User: This site on the cyclophilin TM1367-like domain-containing protein from Chloroflexota sets aromatic strand residues beside loops bearing both nonpolar and charged groups. How can a nanobody cover the greasy parts while satisfying the polar ones?

Target sequence: MGETKVRFTIDQVTLEGDMNSTELAQHVLKLLPINSNIQTWGDELYFPITSCGETTDISVETVNKGDIAYWPPGNSVCLFWGPTPISEEGEIRPASPVTVIGKVEGDATMLSNVKNGKSITVDLIRDY

Starting nanobody: QVQLQESGGGLVQAGGSLRLSCAASGSTSSIKLMGWYRQAPGKEREFVAAISRGGSTLYADSVKGRFTISRDNAKNTVYLQMNSLKPEDTAVYYCAVRLSGSSGKLYWGQGTQVTVSS

Modelled complex:
Amino acid sequence: MGETKVRFTIDQVTLEGDMNSTELAQHVLKLLPINSNIQTWGDELYFPITSCGETTDISVETVNKGDIAYWPPGNSVCLFWGPTPISEEGEIRPASPVTVIGKVEGDATMLSNVKNGKSITVDLIRDY
Amino acid sequence: QVQLQESGGGLVQAGGSLRLSCAASGSTSSIKLMGWYRQAPGKEREFVAAISRGGSTLYADSVKGRFTISRDNAKNTVYLQMNSLKPEDTAVYYCAVRLSGSSGKLYWGQGTQVTVSS
Repeated sequence: MGETKVRFTIDQVTLEGDMNSTELAQHVLKLLPINSNIQTWGDELYFPITSCGETTDISVETVNKGDIAYWPPGNSVCLFWGPTPISEEGEIRPASPVTVIGKVEGDATMLSNVKNGKSITVDLIRDY
Repeated sequence: QVQLQESGGGLVQAGGSLRLSCAASGSTSSIKLMGWYRQAPGKEREFVAAISRGGSTLYADSVKGRFTISRDNAKNTVYLQMNSLKPEDTAVYYCAVRLSGSSGKLYWGQGTQVTVSS
């Protein structure tokens, strides 16, 4: 199965991501295009989406740089580029378990200068 | 060890406000995150809000814009200002902390009841 690609646009920063086959990733894809506002938490940003129903997807307590994840308490998609305020050395730890729903292509640290409150758009990338 | 004392719960009309407090004592220098969870009858305990040692905040979607978490580092106390309360906010509210090196384990207070009447 090929990956489904999306584009995140925050202010002047544009990143592409590859969404996986989890139920939560498929839910996010059905919501596109998304227009929302980000909040930051360490080297993580997150933005709310329409609530997901129950899924069988597996949650994890730590993630990797560039992971795209879903955080249920905030009904939010998250992008990680480094440690959060509660990460121990050498790990990236969300506030509570998340489901990894994809991966940013390229250098996720491009997000290091985005600011809390900025608008984000998420668009499906299509081949013609 | 960390001990947590919640206060500030009670009965309030819909649309009203309450302020919860949680004072931490003991080995408080290891606290990385303080926060609040709640549990309504017949439901699972759910995340409400958290604040890191550095002051970064997180909120559940259901309370964003109505609740404000804050921290007094000198007193090792976290507060939850709850405005525009709804009957759906009725629950036992638990203070929770996460300590350095605990692999994500949460330590809990005894809880304080919040009841919002219509």

Expert: All structures and binding effects here are computed, not measured. Numbering is sequential along each chain, not an antibody scheme.

Initially, the binder's Leu58 rests against the target's Trp41, Tyr46 and Trp71, and its Phe47 against Trp71 and Pro73. Binder residues Lys32, Leu33 and Arg98 gather around the target's Ile86, with Lys32 also forming a salt bridge to Glu88. This is the parent sequence until a candidate improves on it.

User: What does Ser56→Tyr do in the binder's CDR2?

Expert: It gives a poorer predicted binder. Serine grazes the target's Trp41 and Pro85, whereas tyrosine packs against Pro85 alone. The ring may be too bulky to sit between them.

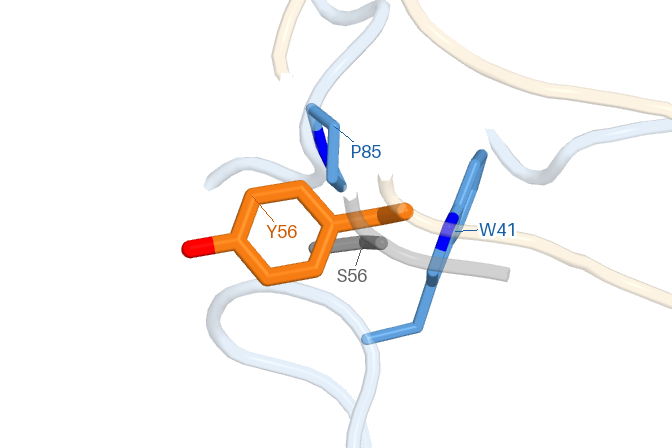
Ser56→Tyr near Trp41 and Pro85, with the old side chain gray, the new one orange and target residues blue. Throughout, dashed lines are the polar contacts of just the one model drawn; a bond that most other predictions lack is treated as absent in the text.

User: And Ser52→Tyr, in the same loop?

Expert: This candidate is a far poorer predicted binder. Serine lightly touches the target's Pro85, and with tyrosine no reliable pose emerges, perhaps for lack of room.

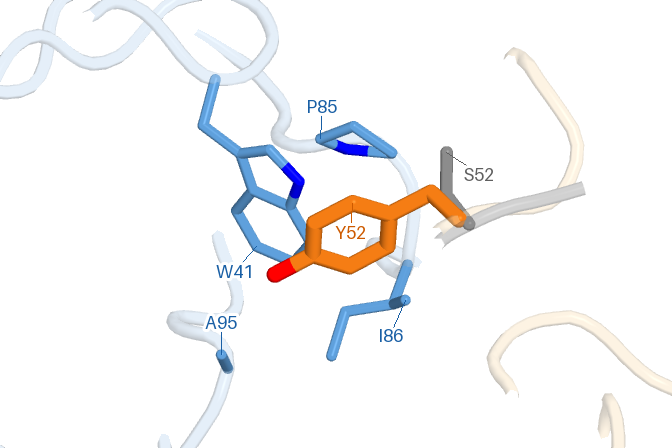
Ser52→Tyr laid onto the parent's pose, with Trp41, Pro85, Ile86 and Ala95.

User: What about Ser100→Arg in CDR3?

Expert: That makes a better predicted binder and becomes the parent sequence. Both residues only brush the target's Glu88, so direct contacts do not explain the gain, though attraction between opposite charges is plausible.

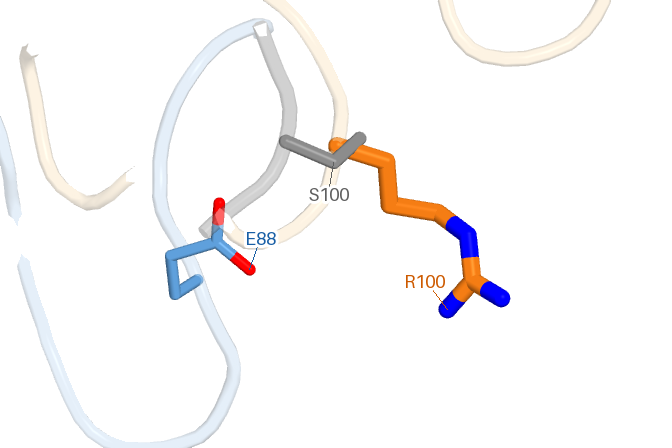
Ser100→Arg beside the target's Glu88.

User: How does Gly104→Gln fare, further along CDR3?

Expert: Predicted binding is about the same, so glycine stays. Glutamine packs against and hydrogen-bonds to the target's Arg93, which glycine hardly reaches. However, the binder's Arg98 loses its packing on Ile86, and its Lys32 moves a backbone hydrogen bond from Ser87 to Ile86 and nears the like-charged Arg93. These changes may cancel.

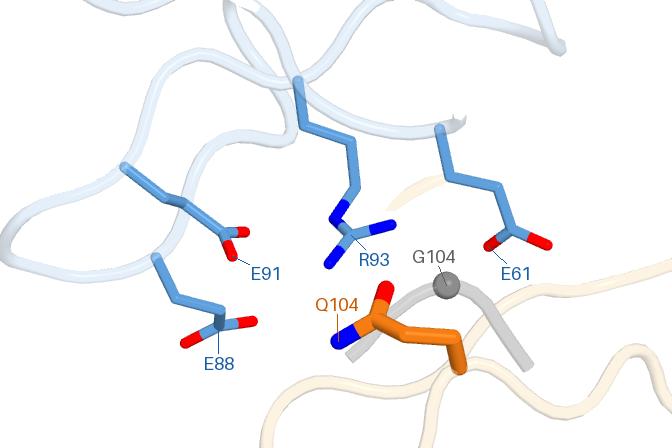
Gly104→Gln with the target's Glu61, Glu88, Glu91 and Arg93.

User: Back in CDR2, what comes of Thr57→Leu?

Expert: The candidate is neither a better nor a poorer predicted binder, and the parent sequence stands. Leucine, like threonine, only skims the target's Trp41 and Tyr46, so its extra nonpolar surface apparently goes unused.

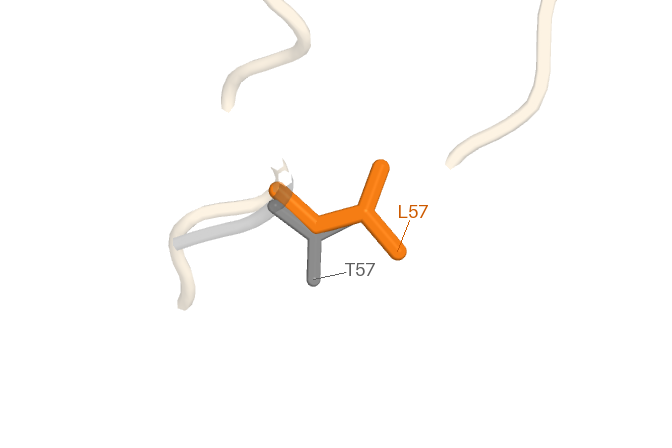
Thr57→Leu, with no target residue close enough to draw.

User: What happens with Lys32→Leu in CDR1?

Expert: A better predicted binder results, and it is the new parent sequence. Leucine keeps lysine's packing on the target's Ile86 but gives up the hydrogen bond to the Ser87 backbone.

The pose also shifts. The binder's Leu33 gains Trp41 and Ala95, and its Ser56 settles against Pro85, while framework Asp61 leaves the target's Pro73, Gly74 and Asn75. An uncharged residue beside Ile86 may let the binder sit more snugly on this nonpolar patch.

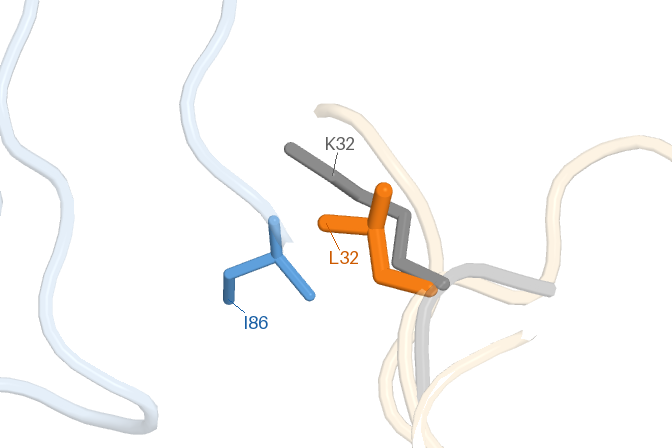
Lys32→Leu beside Ile86, with the old binder laid onto the new pose.

User: And Ser30→Arg, also in CDR1?

Expert: It leaves predicted binding essentially unchanged and is not kept. Neither residue makes a lasting contact with the target, so the added charge seems to have no partner.

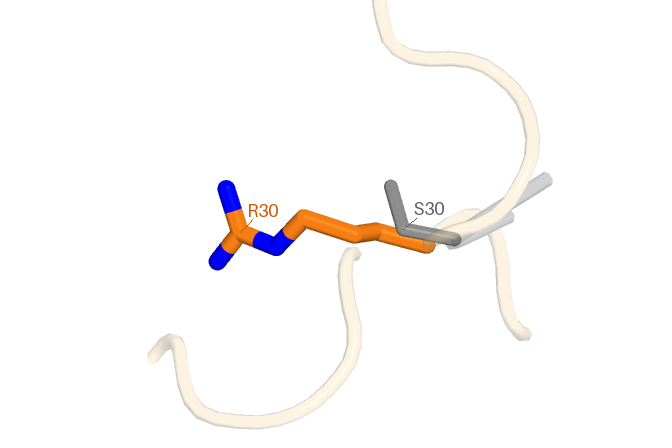
Ser30→Arg, with no target residue near enough to show.

User: What does Leu58→Ser do in CDR2?

Expert: The outcome is a much poorer predicted binder. Leucine lies against the target's Trp41, Tyr46 and Trp71, and the serine candidate has no dependable pose. A small polar group probably leaves those rings uncovered.

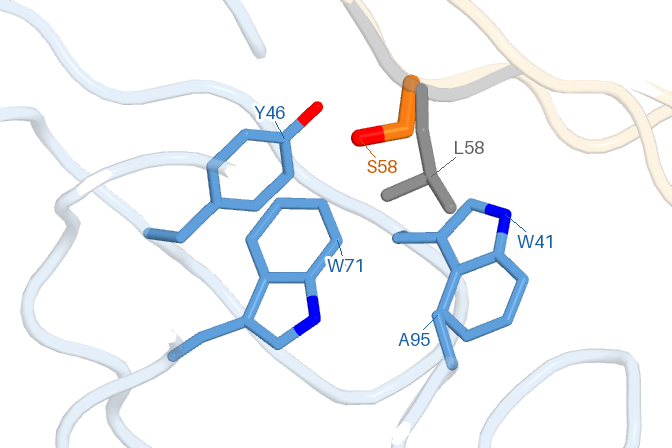
Leu58→Ser laid onto the parent's pose, with Trp41, Tyr46, Trp71 and Ala95.

User: And Leu58→Tyr?

Expert: This too is a far poorer predicted binder, again without a trustworthy pose. Tyrosine can stack with aromatic residues, but its long, rigid side chain may not fit where leucine does.

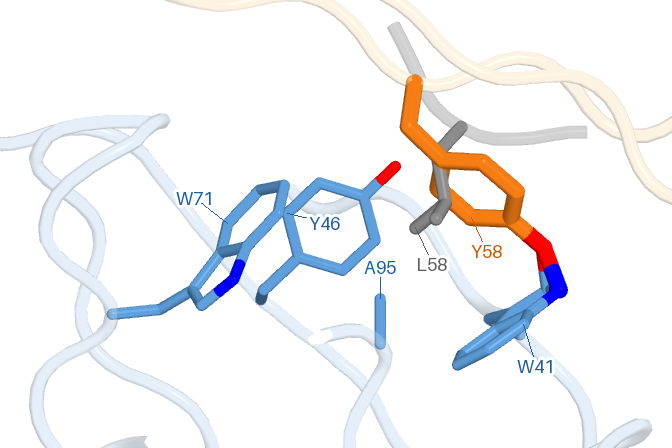
Leu58→Tyr among the target's Trp41, Tyr46, Trp71 and Ala95.

User: How about Thr57→Phe?

Expert: Phenylalanine makes a poorer predicted binder. In the current parent sequence, threonine lightly touches the target's Thr40, Trp41 and Tyr46. The ring retains only a glancing contact with Trp41, adding bulk without packing.

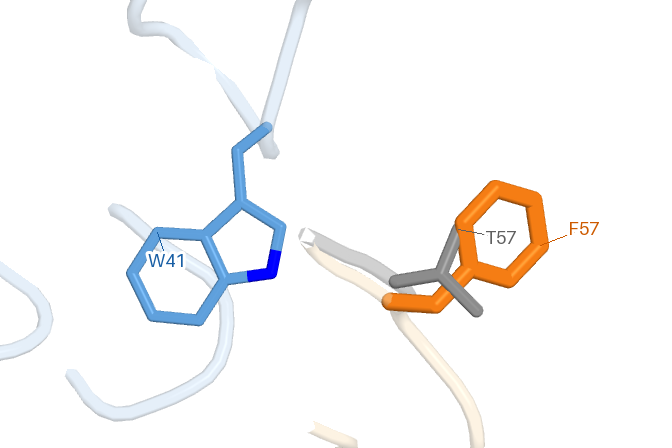
Thr57→Phe near the target's Trp41.

User: And Thr57→Trp?

Expert: That candidate is a much poorer predicted binder. Threonine's light contacts again shrink to Trp41 alone. The contacts do not explain the steeper drop, though a larger ring might disturb how CDR2 sits.

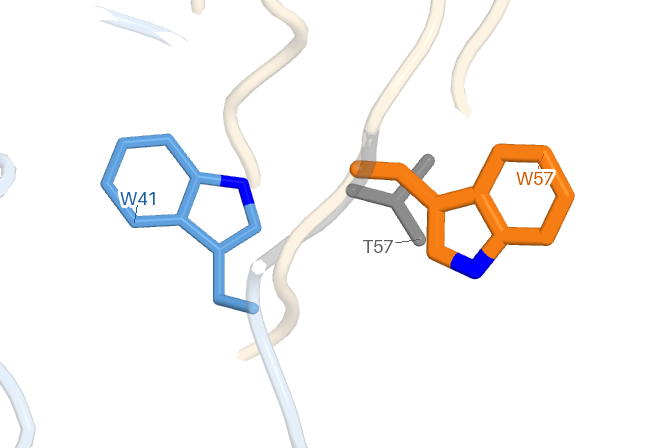
Thr57→Trp near the target's Trp41.

User: What does Leu58→Met give?

Expert: It gives a poorer predicted binder. Methionine keeps all three aromatic partners and adds the target's Ala95. Elsewhere, the binder's Phe47 gains a backbone hydrogen bond with Pro73, while its Ser103 loses a hydrogen bond to Glu61. Methionine's nonpolar chain probably preserves the pose, but leucine's compact, branched shape seems to fit better.

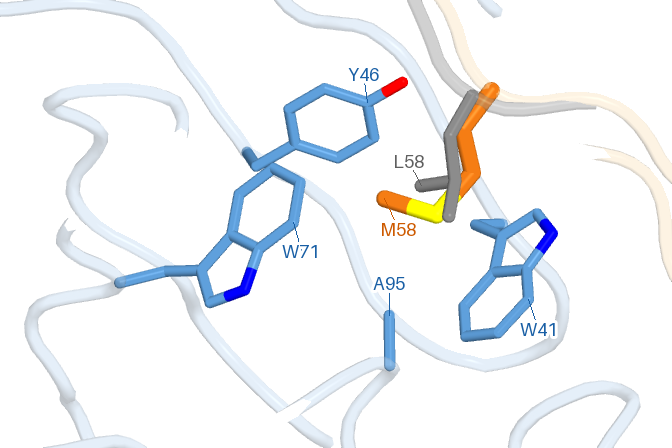
Leu58→Met among the target's Trp41, Tyr46, Trp71 and Ala95.

User: What about Thr57→Ala?

Expert: With alanine, the candidate is a better predicted binder and takes over as the parent sequence. Of threonine's light contacts only Trp41 remains, but the neighboring binder residue, Ser56, gains a backbone hydrogen bond to that tryptophan. A small side chain may let the main chain approach more closely, consistent with leucine bringing no gain and the rings faring worse.

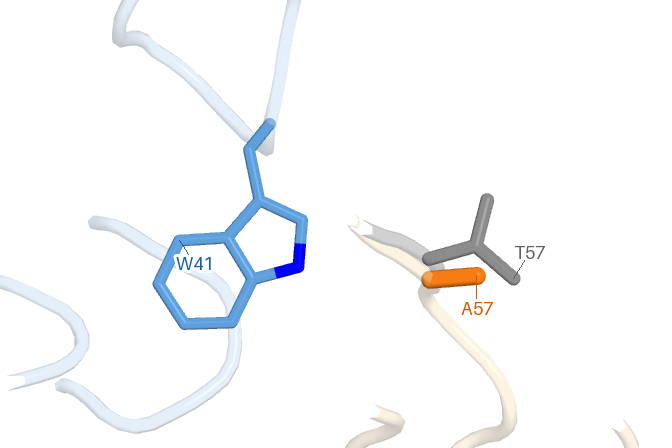
Thr57→Ala near the target's Trp41.

User: How does Ser56→Asp fare?

Expert: It is about as good a predicted binder, so serine remains. Aspartate keeps both the backbone hydrogen bond to the target's Trp41 and the packing on Pro85. A main-chain bond needs no particular side chain, and aspartate, unlike tyrosine, is presumably small enough to fit.

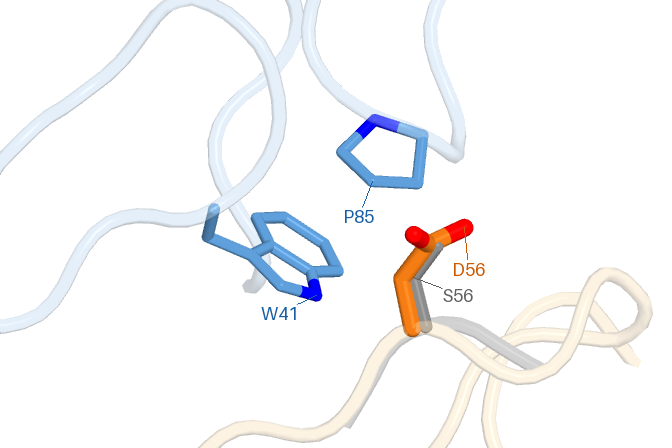
Ser56→Asp with the target's Trp41 and Pro85.

User: What happens with Leu33→Tyr in CDR1?

Expert: The replacement yields a far poorer predicted binder. Leucine packs against the target's Trp41, Ile86 and Ala95. Tyrosine keeps Ile86 and hydrogen-bonds to the Ala95 backbone, but loses Trp41.

The pose shifts, restoring contacts from the binder's Ala60 and Asp61 around Pro73. Meanwhile, its Ser56 loses the backbone hydrogen bond to Trp41, and its Tyr59 loses those to Gln39 and Tyr46. The larger ring seems to lever CDR2 off the target's strands.

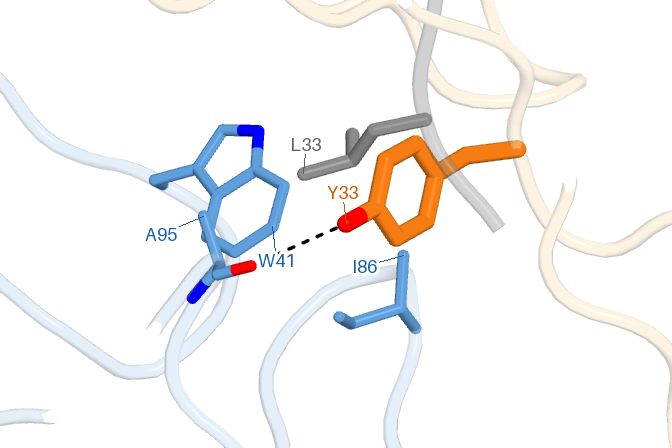
Leu33→Tyr with the target's Trp41, Ile86 and Ala95.

User: And Ser52→Gly?

Expert: Glycine makes a poorer predicted binder and is not kept. Serine brushes the target's Pro85 and Ile86, while glycine holds no stable contact and may loosen the loop. Given the tyrosine result, this position seems to prefer a side chain that is small but present.

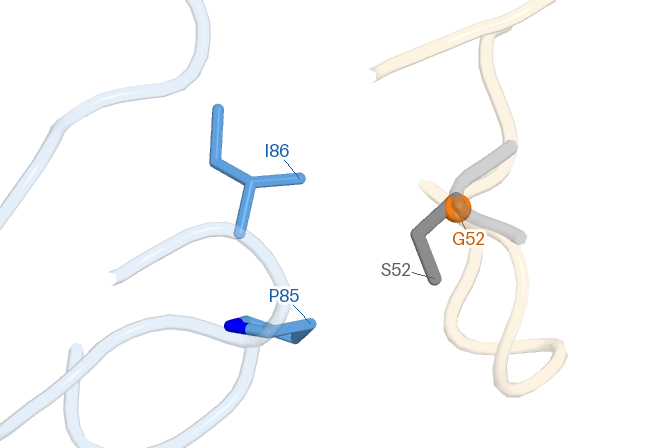
Ser52→Gly near the target's Pro85 and Ile86.

User: Which design comes out best overall?

Expert: The one carrying Ser100→Arg, Lys32→Leu and Thr57→Ala. It is a far better predicted binder than the start, and its interface is modelled with confidence.

Final nanobody: QVQLQESGGGLVQAGGSLRLSCAASGSTSSILLMGWYRQAPGKEREFVAAISRGGSALYADSVKGRFTISRDNAKNTVYLQMNSLKPEDTAVYYCAVRLRGSSGKLYWGQGTQVTVSS

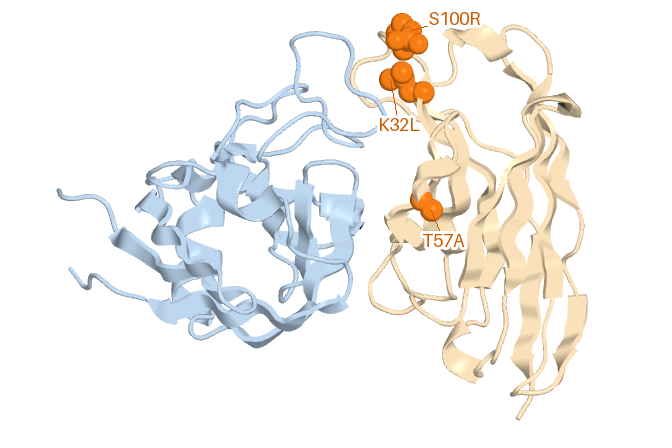
The final complex, with the target pale blue, the binder pale orange and side chains that differ from the start as orange spheres.

User: So what does this target want from a binder?

Expert: The predictions favor compact nonpolar side chains at the center. The binder's Leu58 covers the target's Trp41 and Tyr46, its Leu33 spans Trp41, Ile86 and Ala95, and its Phe47 lies against Trp71 and Pro73. Leucine is also preferred to lysine at binder position 32.

In CDR2 they favor small residues: serine at 52, serine or aspartate at 56, and alanine at 57. These accompany backbone hydrogen bonds from the binder's Ser56 to Trp41 and from its Tyr59 to Gln39 and Tyr46.

CDR3 supplies polar partners for the target's acidic loop residues. In the final model, the binder's Arg100 forms a salt bridge with Glu88. Its Arg98 forms another with Glu61 and hydrogen-bonds to the backbone of Pro94 and Ala95, despite lying near the like-charged Arg93. Its Ser103 also hydrogen-bonds to Glu61.

The predictions argue against the aromatic replacements tried at binder positions 33, 52, 56, 57 and 58, against serine or methionine at 58, and against glycine at 52. Although the site is rich in rings, they favor meeting it with well-fitted leucines and a closely seated backbone.